Interviewer: What is the target?

Designer: An antibiotic biosynthesis monooxygenase from Nocardia. The site combines a helical stretch with neighbouring strands, mixing charged and hydrophobic side chains.

Interviewer: The target sequence is MTNLVVVARVSATPADADELERRLRLLSDASKTEPGCLEYEVFRSSEHPERFVSIEKYTDADAFAAHRETEHFHSIGLAQVIPMLATRDIQVYPADSRLG

The starting antibody Fv is VH: QVQLVQSGAEVKKPGASVKVSCKASGYTISLNDAHWVRQAPGQGLEWMGTISPVLGTANYAQKFQGRVSMTRDTSTSTVYMELSSLRYEDTAVYYCARIRGPVLGEPETDIFLGLPYWGQGTLVTVSS VL: QSVLTQPASVSGSPGQSITISCTGTSSDVGGYYVVSWYQQHPGKAPKLMIYENKKRASGVSSRFSGSKSGNTASLTISGLQAEDEADYYCFSYISFRTYVFGGGTKLTVL

Predicted starting complex, target first:
């Protein structure tokens, strides 16, 4: 079994940046309750305050699939975060490619 | 490139069951929900349900609760839809469709709330 | 009855613009959920045209655009061409892992 690392880079318009942060915190707090979610941290760019990155770690591919089926992923992630994004770029890596 | 290939047309009698398969190729670890959609002759598209091919968990449209079962076989990258107690009104083309999740290793634009990939459709005819 | 209401048909002449509506409720189209649009020619599988209200799928002409306001999503096709004659469906997430299609709209190009 290989842990998965997810790097999600997202942005909103500057006017929406504080609201995006609030919604990302809600999603992060809920996601941390998942038994297969090992890490979930959200960072806000100091130089570009409308840009955020979440760095997430899951026990395996099944845990990442389970994350996407949770009520909070649907009610917060799909319903509240994704519709307000100006940009998003989600990358998934096996953890062994990150041991450097 | 993703391809969805469905099993061939079927003719069934009322009261029987039908099981339609949908095999995906070109997918990697990022496979996400598969959807089943049907279309009766001259009618619109009707969503039947969704299944996670990784977890095997399914959610069905209320209309089909109790008659539909969606399953998968991870070793062959295949999802199935079985509809039981068939009636004449179940005559339709049955489609599988899939979202596009993030691809392992390289960035790609995801489509979580849209269905970019469709199978060719499977005609199921219910007649006595 | 369909949760998402579309006109049964619309028509236009080559070169004109037309708009197809998809009306839902504040708990689906009018909420935070997004709408996608599909084109279907006779005998063919549906083709994704627009996702997330306004994003065009790969290979879709810029003549197709989508929008959402209040409880209504709209698909606009500019510069109508004969090949645009098809059925069009909206599709929306409405609750946890639950989705619905609109009833469909037949577009005729006169």
């Amino acid at each position: 079994m290989t842990n998965l690392v997810v790097v999600a880079r997202v942005s909103a318009t500057p006017a929406d940046a504080d609201e995006l942060e609030r919604r990302l915190r809600l999603l992060s707090d809920a996601s941390k309750t998942e038994p297969g979610c090992l890490e979930y941290e959200v960072f806000r760019s100091s130089e570009h305050p409308e840009r955020f990155v979440s760095i997430e770690k899951y026990t395996d591919a099944d845990a990442f699939a389970a994350h996407r089926e949770t009520e909070h992923f649907h009610s917060i992630g799909l319903a509240q975060v994704i519709p307000m994004l100006a940009t998003r770029d989600i990358q998934v890596y096996p953890a062994d490619s990150r041991l450097g | 490139q993703v391809q969805l290939v469905q099993s061939g047309a079927e003719v069934k009698k009322p009261g029987a069951s039908v099981k339609v398969s949908c095999k995906a190729s070109g997918y990697t670890i990022s496979l996400n929900d598969a959807h089943w959609v049907r279309q009766a002759p001259g009618q619109g598209l009707e969503w039947m349900g969704t299944i996670s091919p990784v977890l095997g968990t399914a959610n069905y449209a209320q209309k089909f609760q109790g008659r539909v079962s969606m399953t998968r076989d991870t070793s062959t990258s295949t999802v199935y839809m079985e509809l039981s107690s068939l009636r004449y009104e179940d005559t339709a083309v049955y489609y599988c469709a899939r979202i596009r999740g993030p691809v392992l290793g390289e960035p790609e634009t995801d489509i979580f709330l849209g269905l970019p990939y469709w199978g060719q459709g499977t005609l199921v005819t219910v007649s006595s | 009855q369909s949760v998402l209401t579309q006109p049964a048909s619309v028509s236009g002449s080559p070169g004109q613009s037309i708009t197809i509506s998809c009306t839902g409720t504040s708990s689906d189209v009018g909420g935070y959920y997004v709408v996608s649009w599909y084109q279907q020619h006779p005998g063919k599988a549906p083709k994704l045209m627009i996702y997330e209200n306004k994003k065009r799928a790969s290979g879709v002409s810029s003549r197709f655009s989508g929008s959402k306001s209040g409880n209504t999503a709209s698909l606009t096709i500019s510069g109508l061409q004969a090949e645009d004659e098809a059925d069009y469906y909206c599709f929306s997430y409405i609750s946890f892992r639950t989705y619905v299609f609109g009833g469909g709209t037949k577009l005729t190009v006169l």

Designer: H: and L: mark the heavy and light chains, each numbered sequentially; unprefixed residues are the target's. Every structure and binding effect here is computed, not measured.

Interviewer: The first step is H:L55Y/H:P107S/L:Y99I. True or false: predicted binding stays about the same?

Designer: False; it is worse, so we keep the parent sequence. H:L55 packs against A66 and E69, H:P107 against Q91, and L:Y99 grazes H74. The variant has no reliable pose, leaving the cause unclear.

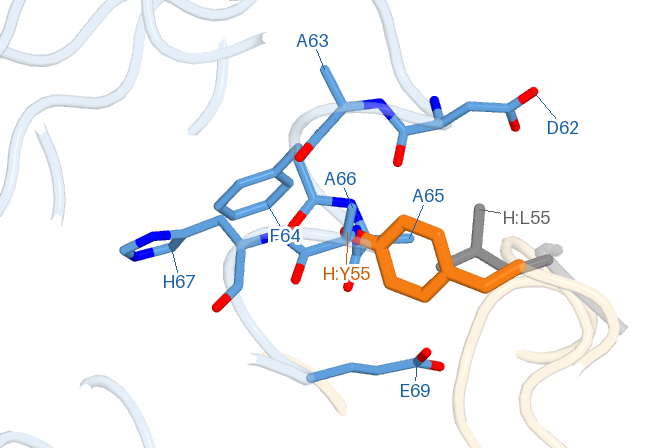
H:L55Y on the parent's pose near A66 and E69, with the old side chain gray, the new orange and target residues blue. Throughout, dashed lines are the polar contacts of just the one model drawn; the description keeps to bonds found in a majority of the models.

Interviewer: Would I regret ordering L:Y32G/L:K55R?

Designer: No, predicted binding improves, and this becomes the parent sequence. L:K55 sits near the like-charged R88, whereas arginine hydrogen-bonds to the backbone of L85 and A86 and rests against T87. Its longer reach may help, though position L:32 also changes, trading contact with R23 for a light touch on L78, A79 and P83. H:D110 gains a salt bridge to R68.

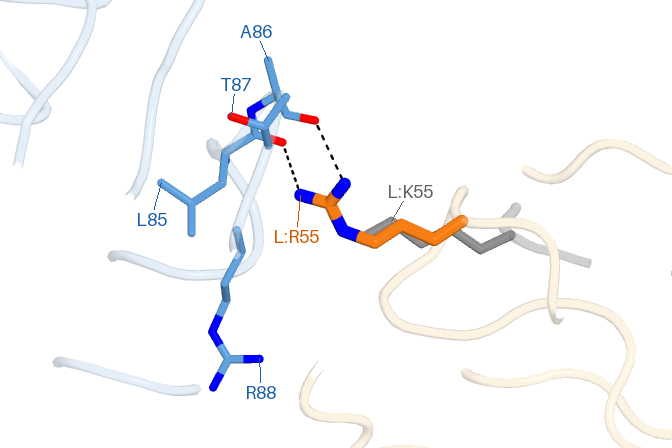
L:K55R beside L85, A86, T87 and R88.

Interviewer: Is H:L104M/H:E106Y/L:V34F predicted to strengthen or weaken binding?

Designer: To weaken it greatly. In the parent, H:L104 lies against V92 and Y93, H:E106 brushes I90 and Q91, and L:V34 meets P83. The new rings might crowd the interface, but no trustworthy pose emerges to check.

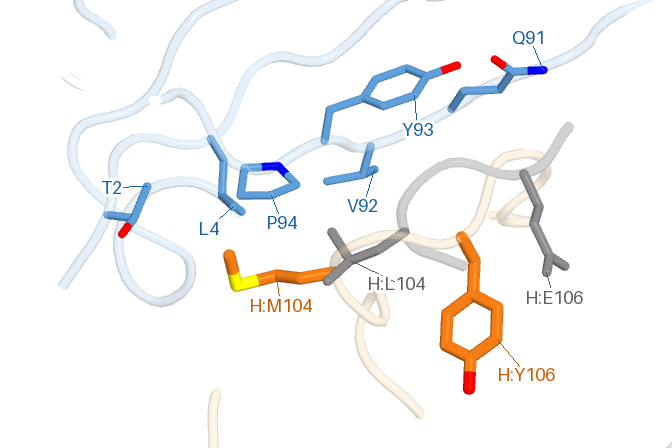
H:L104M/H:E106Y near Q91, V92 and Y93.

Interviewer: Suppose I claim L:V34I/L:E52Q binds about as well as its parent.

Designer: The prediction is far worse, with no dependable pose. Isoleucine adds bulk by P83, and glutamine removes the charge that pairs L:E52 with R88. Either could matter.

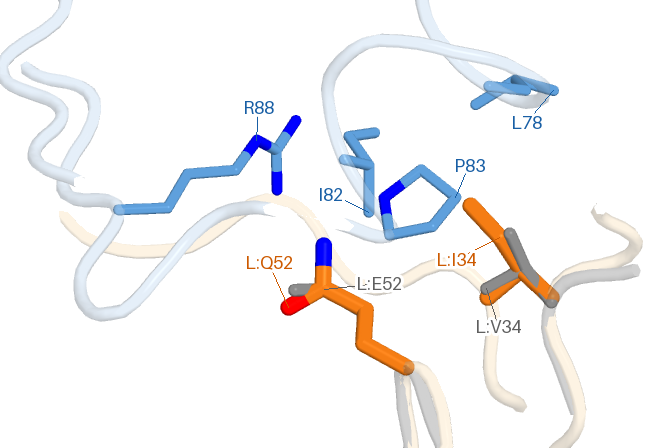
L:V34I/L:E52Q on the parent's pose near I82, P83 and R88.

Interviewer: Would ordering H:L104I/L:R55V/L:Y93H be a mistake?

Designer: Probably; predicted binding falls sharply. Valine cannot make L:R55's backbone hydrogen bonds, L:H93 keeps H74 but loses L78, and H:I104 shifts from V92 and Y93 to P94. H:D110 also loses both salt bridges, so the damage extends beyond the mutated positions.

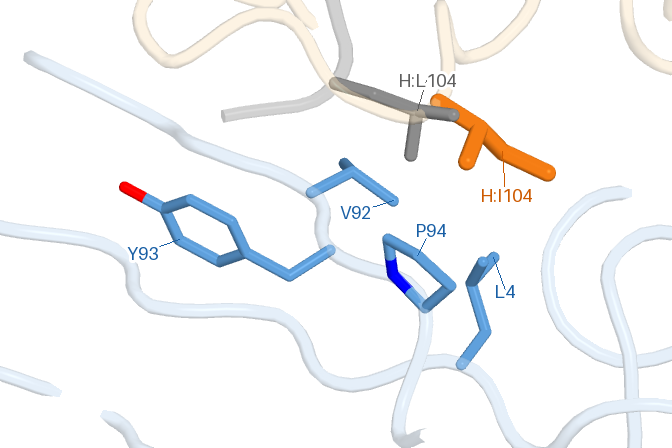
H:L104I beside V92, Y93 and P94.

Interviewer: Which way does H:I99L/H:F112L move predicted binding?

Designer: Down. Position H:99 makes no steady target contact either way. H:L112 keeps phenylalanine's partners R68, F73 and L78 and adds I82 and R88, so the contacts don't explain the loss. Perhaps the ring fits better, or H:I99 supports the loop.

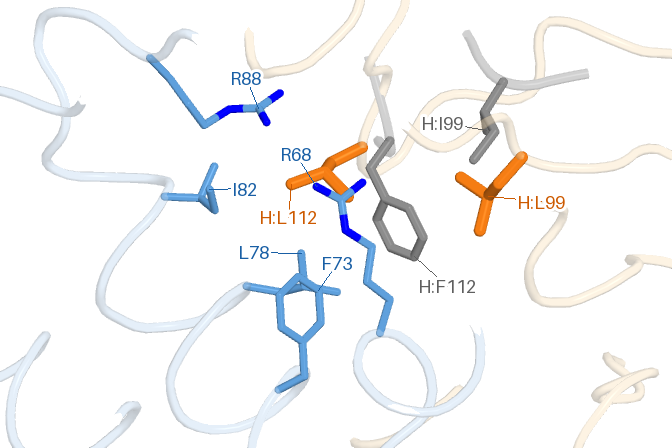
H:F112L/H:I99L with R68, F73, L78 and I82.

Interviewer: True or false: H:F112D/L:V34M/L:R55Q leaves predicted binding about level?

Designer: False; it weakens. Aspartate puts a charge in H:F112's largely hydrophobic spot and only grazes L78, while L:Q55 loses arginine's contacts. L:M34 adds I82 to P83, and the heavy loop gains backbone bonds to R88 and I90, apparently without compensating.

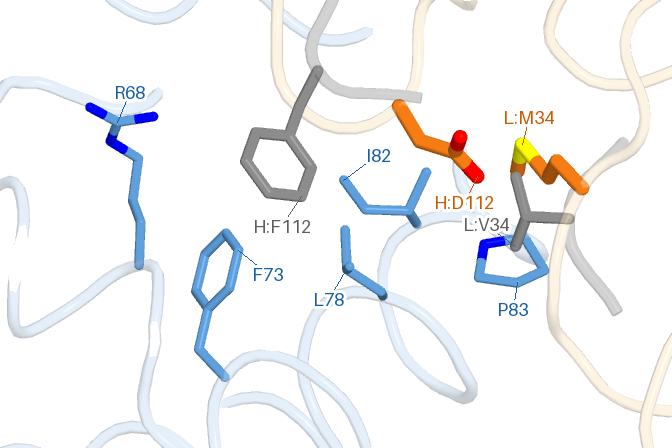
H:F112D/L:V34M near F73, L78, I82 and P83.

Interviewer: Would I regret H:D33N/H:T57A/H:L104F?

Designer: No, it is predicted to bind better and becomes the parent sequence. H:D33 sits near the like-charged E69; neutral asparagine hydrogen-bonds to it instead, plausibly turning repulsion into attraction. H:A57 gives up threonine's bond to E69, and H:F104 moves from V92 toward P94, keeping Y93. No mutation can take sole credit.

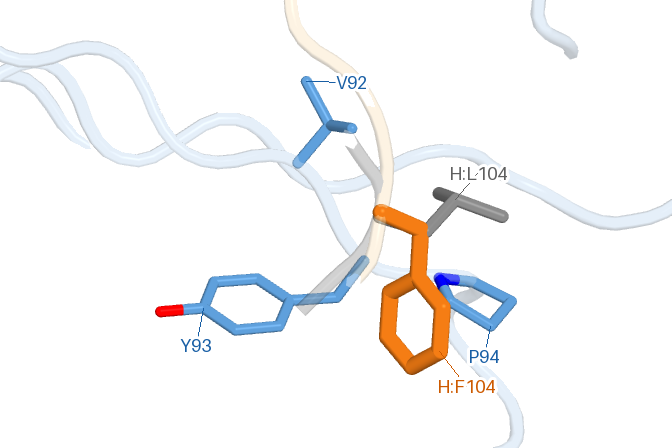
H:L104F beside V92, Y93 and P94.

Interviewer: Does H:S52Y/L:R97N strengthen or weaken predicted binding?

Designer: It weakens it severely, and no convincing pose forms. Both original residues contact E69. Tyrosine may be too large for H:S52's place, and asparagine cannot reproduce L:R97's salt bridge.

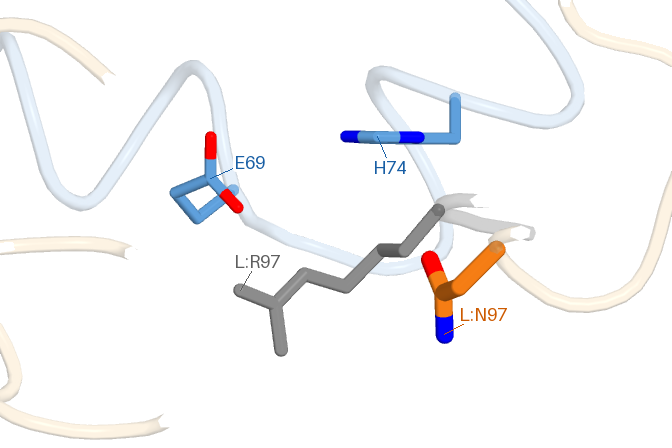
L:R97N on the parent's pose near E69 and H74.

Interviewer: My claim is that H:P102L/H:D110S/H:L113E roughly matches its parent.

Designer: False; predicted binding is much worse. H:S110 loses the salt bridges to R68 and R88, H:L102 keeps F64 and V92 but drops I90, and H:E113 scarcely reaches L78, where leucine packs. Charge pairing and hydrophobic packing both seem to suffer.

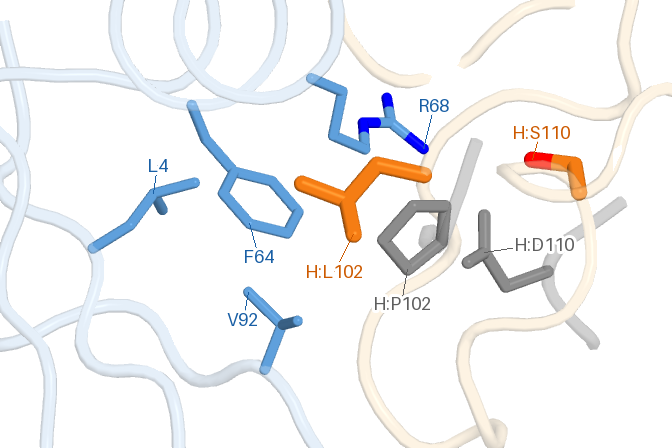
H:P102L/H:D110S near F64, R68 and V92, with the old binder laid onto the new pose.

Interviewer: Is L:V34A/L:Y93G/L:F96L an order I'd regret?

Designer: Probably; it is predicted to bind far worse and has no credible pose. All three side chains shrink, presumably thinning the packing of L:V34 on P83, L:Y93 on H74 and L78, and L:F96 on T70, E71 and H74. Glycine also lacks tyrosine's hydrogen-bonding hydroxyl.

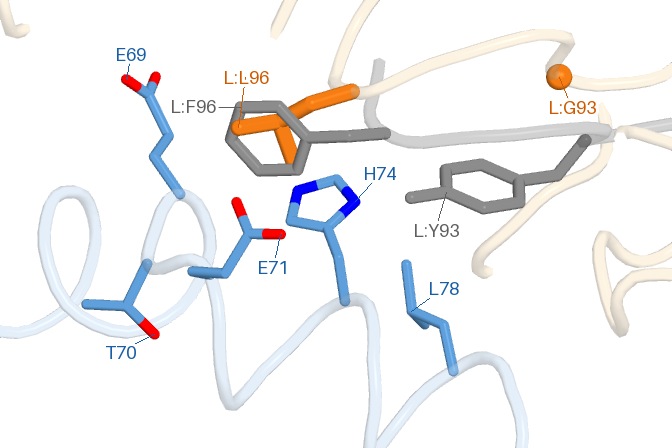
L:F96L/L:Y93G near T70, E71, H74 and L78.

Interviewer: Stronger or weaker with H:A57T/H:F104I/L:G32Q?

Designer: Predicted stronger, so it becomes the parent sequence. H:I104 leaves Y93 but nestles among L4, V92 and P94, and H:G105 regains a backbone hydrogen bond to V92 lost in step eight. H:T57 makes no steady contact and L:Q32 only light ones, making isoleucine a plausible contributor. Yet it also appears in step five's weaker variant, so its surroundings seem to matter.

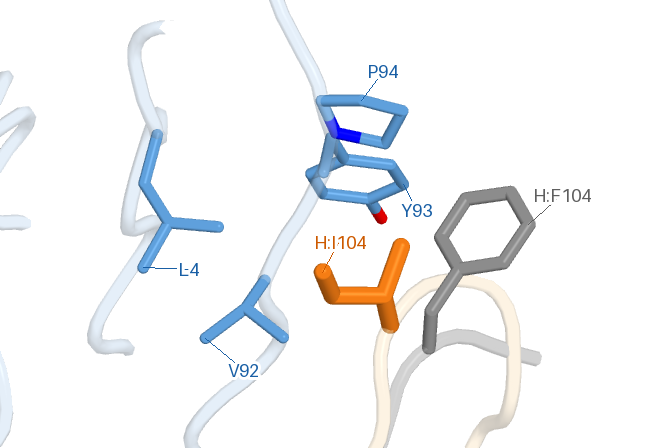
H:F104I beside L4, V92, Y93 and P94.

Interviewer: True or false: H:F112G/H:L113M/L:R55K is predicted to bind about equally?

Designer: False; it is worse. Glycine gives up H:F112's packing, although H:M113 spreads from L78 to F73 and H74. L:K55 loses the A86 backbone bond and again sits near R88, suggesting that positive charge alone cannot replace arginine.

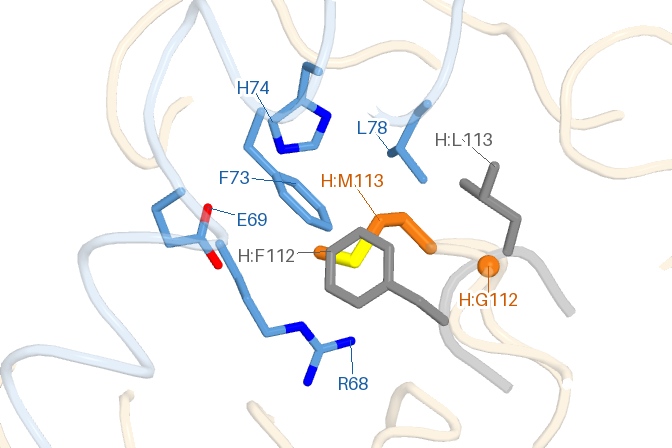
H:L113M/H:F112G near R68, F73, H74 and L78.

Interviewer: Would I be sorry to order H:N33Y/H:S52G/L:E52A?

Designer: Probably; predicted binding drops steeply and the pose shifts. H:Y33 trades the E69 hydrogen bond for bonds to H74 and the R68 backbone, while H:G52 barely reaches E69. L:A52 loses I82 and the R88 salt bridge. The new bonds apparently cannot offset the losses.

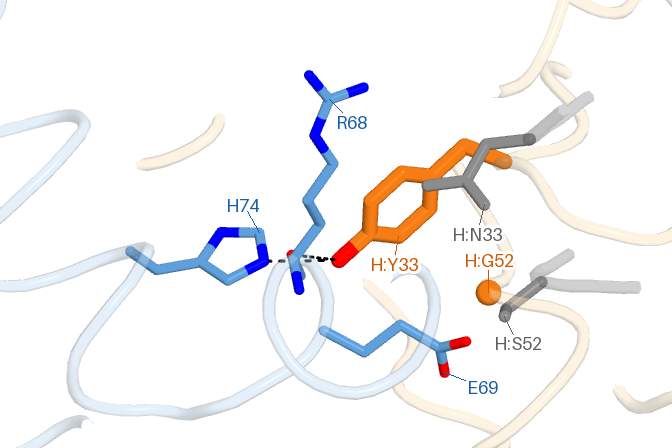
H:N33Y/H:S52G near R68, E69 and H74.

Interviewer: Is H:P107D/H:F112P/L:R97T expected to strengthen or weaken binding?

Designer: To weaken it greatly, with no reliable pose. H:P107 only brushes Q91, but the other mutations remove H:F112's ring and L:R97's charge beside E69. Moving a proline may also reshape the heavy loop.

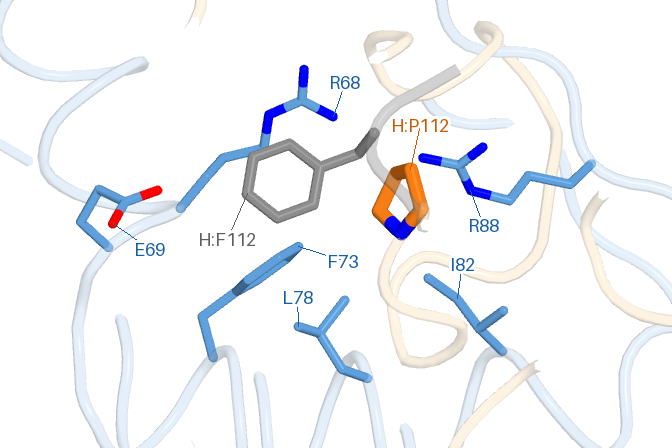
H:F112P on the parent's pose near R68, F73 and L78.

Interviewer: Which design comes out best?

Designer: Step twelve's, carrying H:D33N/H:L104I/L:Y32Q/L:K55R relative to the start. It is predicted to bind far better than the starting antibody, with a confidently modelled interface.

Its sequence is VH: QVQLVQSGAEVKKPGASVKVSCKASGYTISLNNAHWVRQAPGQGLEWMGTISPVLGTANYAQKFQGRVSMTRDTSTSTVYMELSSLRYEDTAVYYCARIRGPVIGEPETDIFLGLPYWGQGTLVTVSS VL: QSVLTQPASVSGSPGQSITISCTGTSSDVGGQYVVSWYQQHPGKAPKLMIYENKRRASGVSSRFSGSKSGNTASLTISGLQAEDEADYYCFSYISFRTYVFGGGTKLTVL

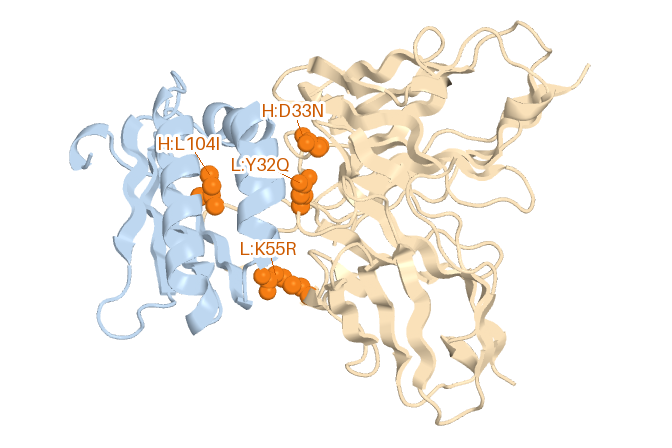
The final complex, target pale blue and binder pale orange, with side chains that differ from the start as orange spheres.

Interviewer: What does this target want from a binder?

Designer: The predictions favor complementary charges: H:D110 for R68 and R88, L:E52 for R88, and L:R97 for E69, with neutral H:N33 and small H:S52 alongside. Along the strands they favor hydrophobic H:P102 and H:I104 around V92, plus backbone hydrogen bonds from H:G105 and L:R55. On the helical face they favor aromatic H:F112, L:Y93 and L:F96 around F73, H74 and L78, supported by H:L113 and by L:V34 against P83.

They disfavor breaking those salt bridges, shrinking those rings, or putting acids against L78 or E69. Every step combines mutations, so these preferences remain inferences.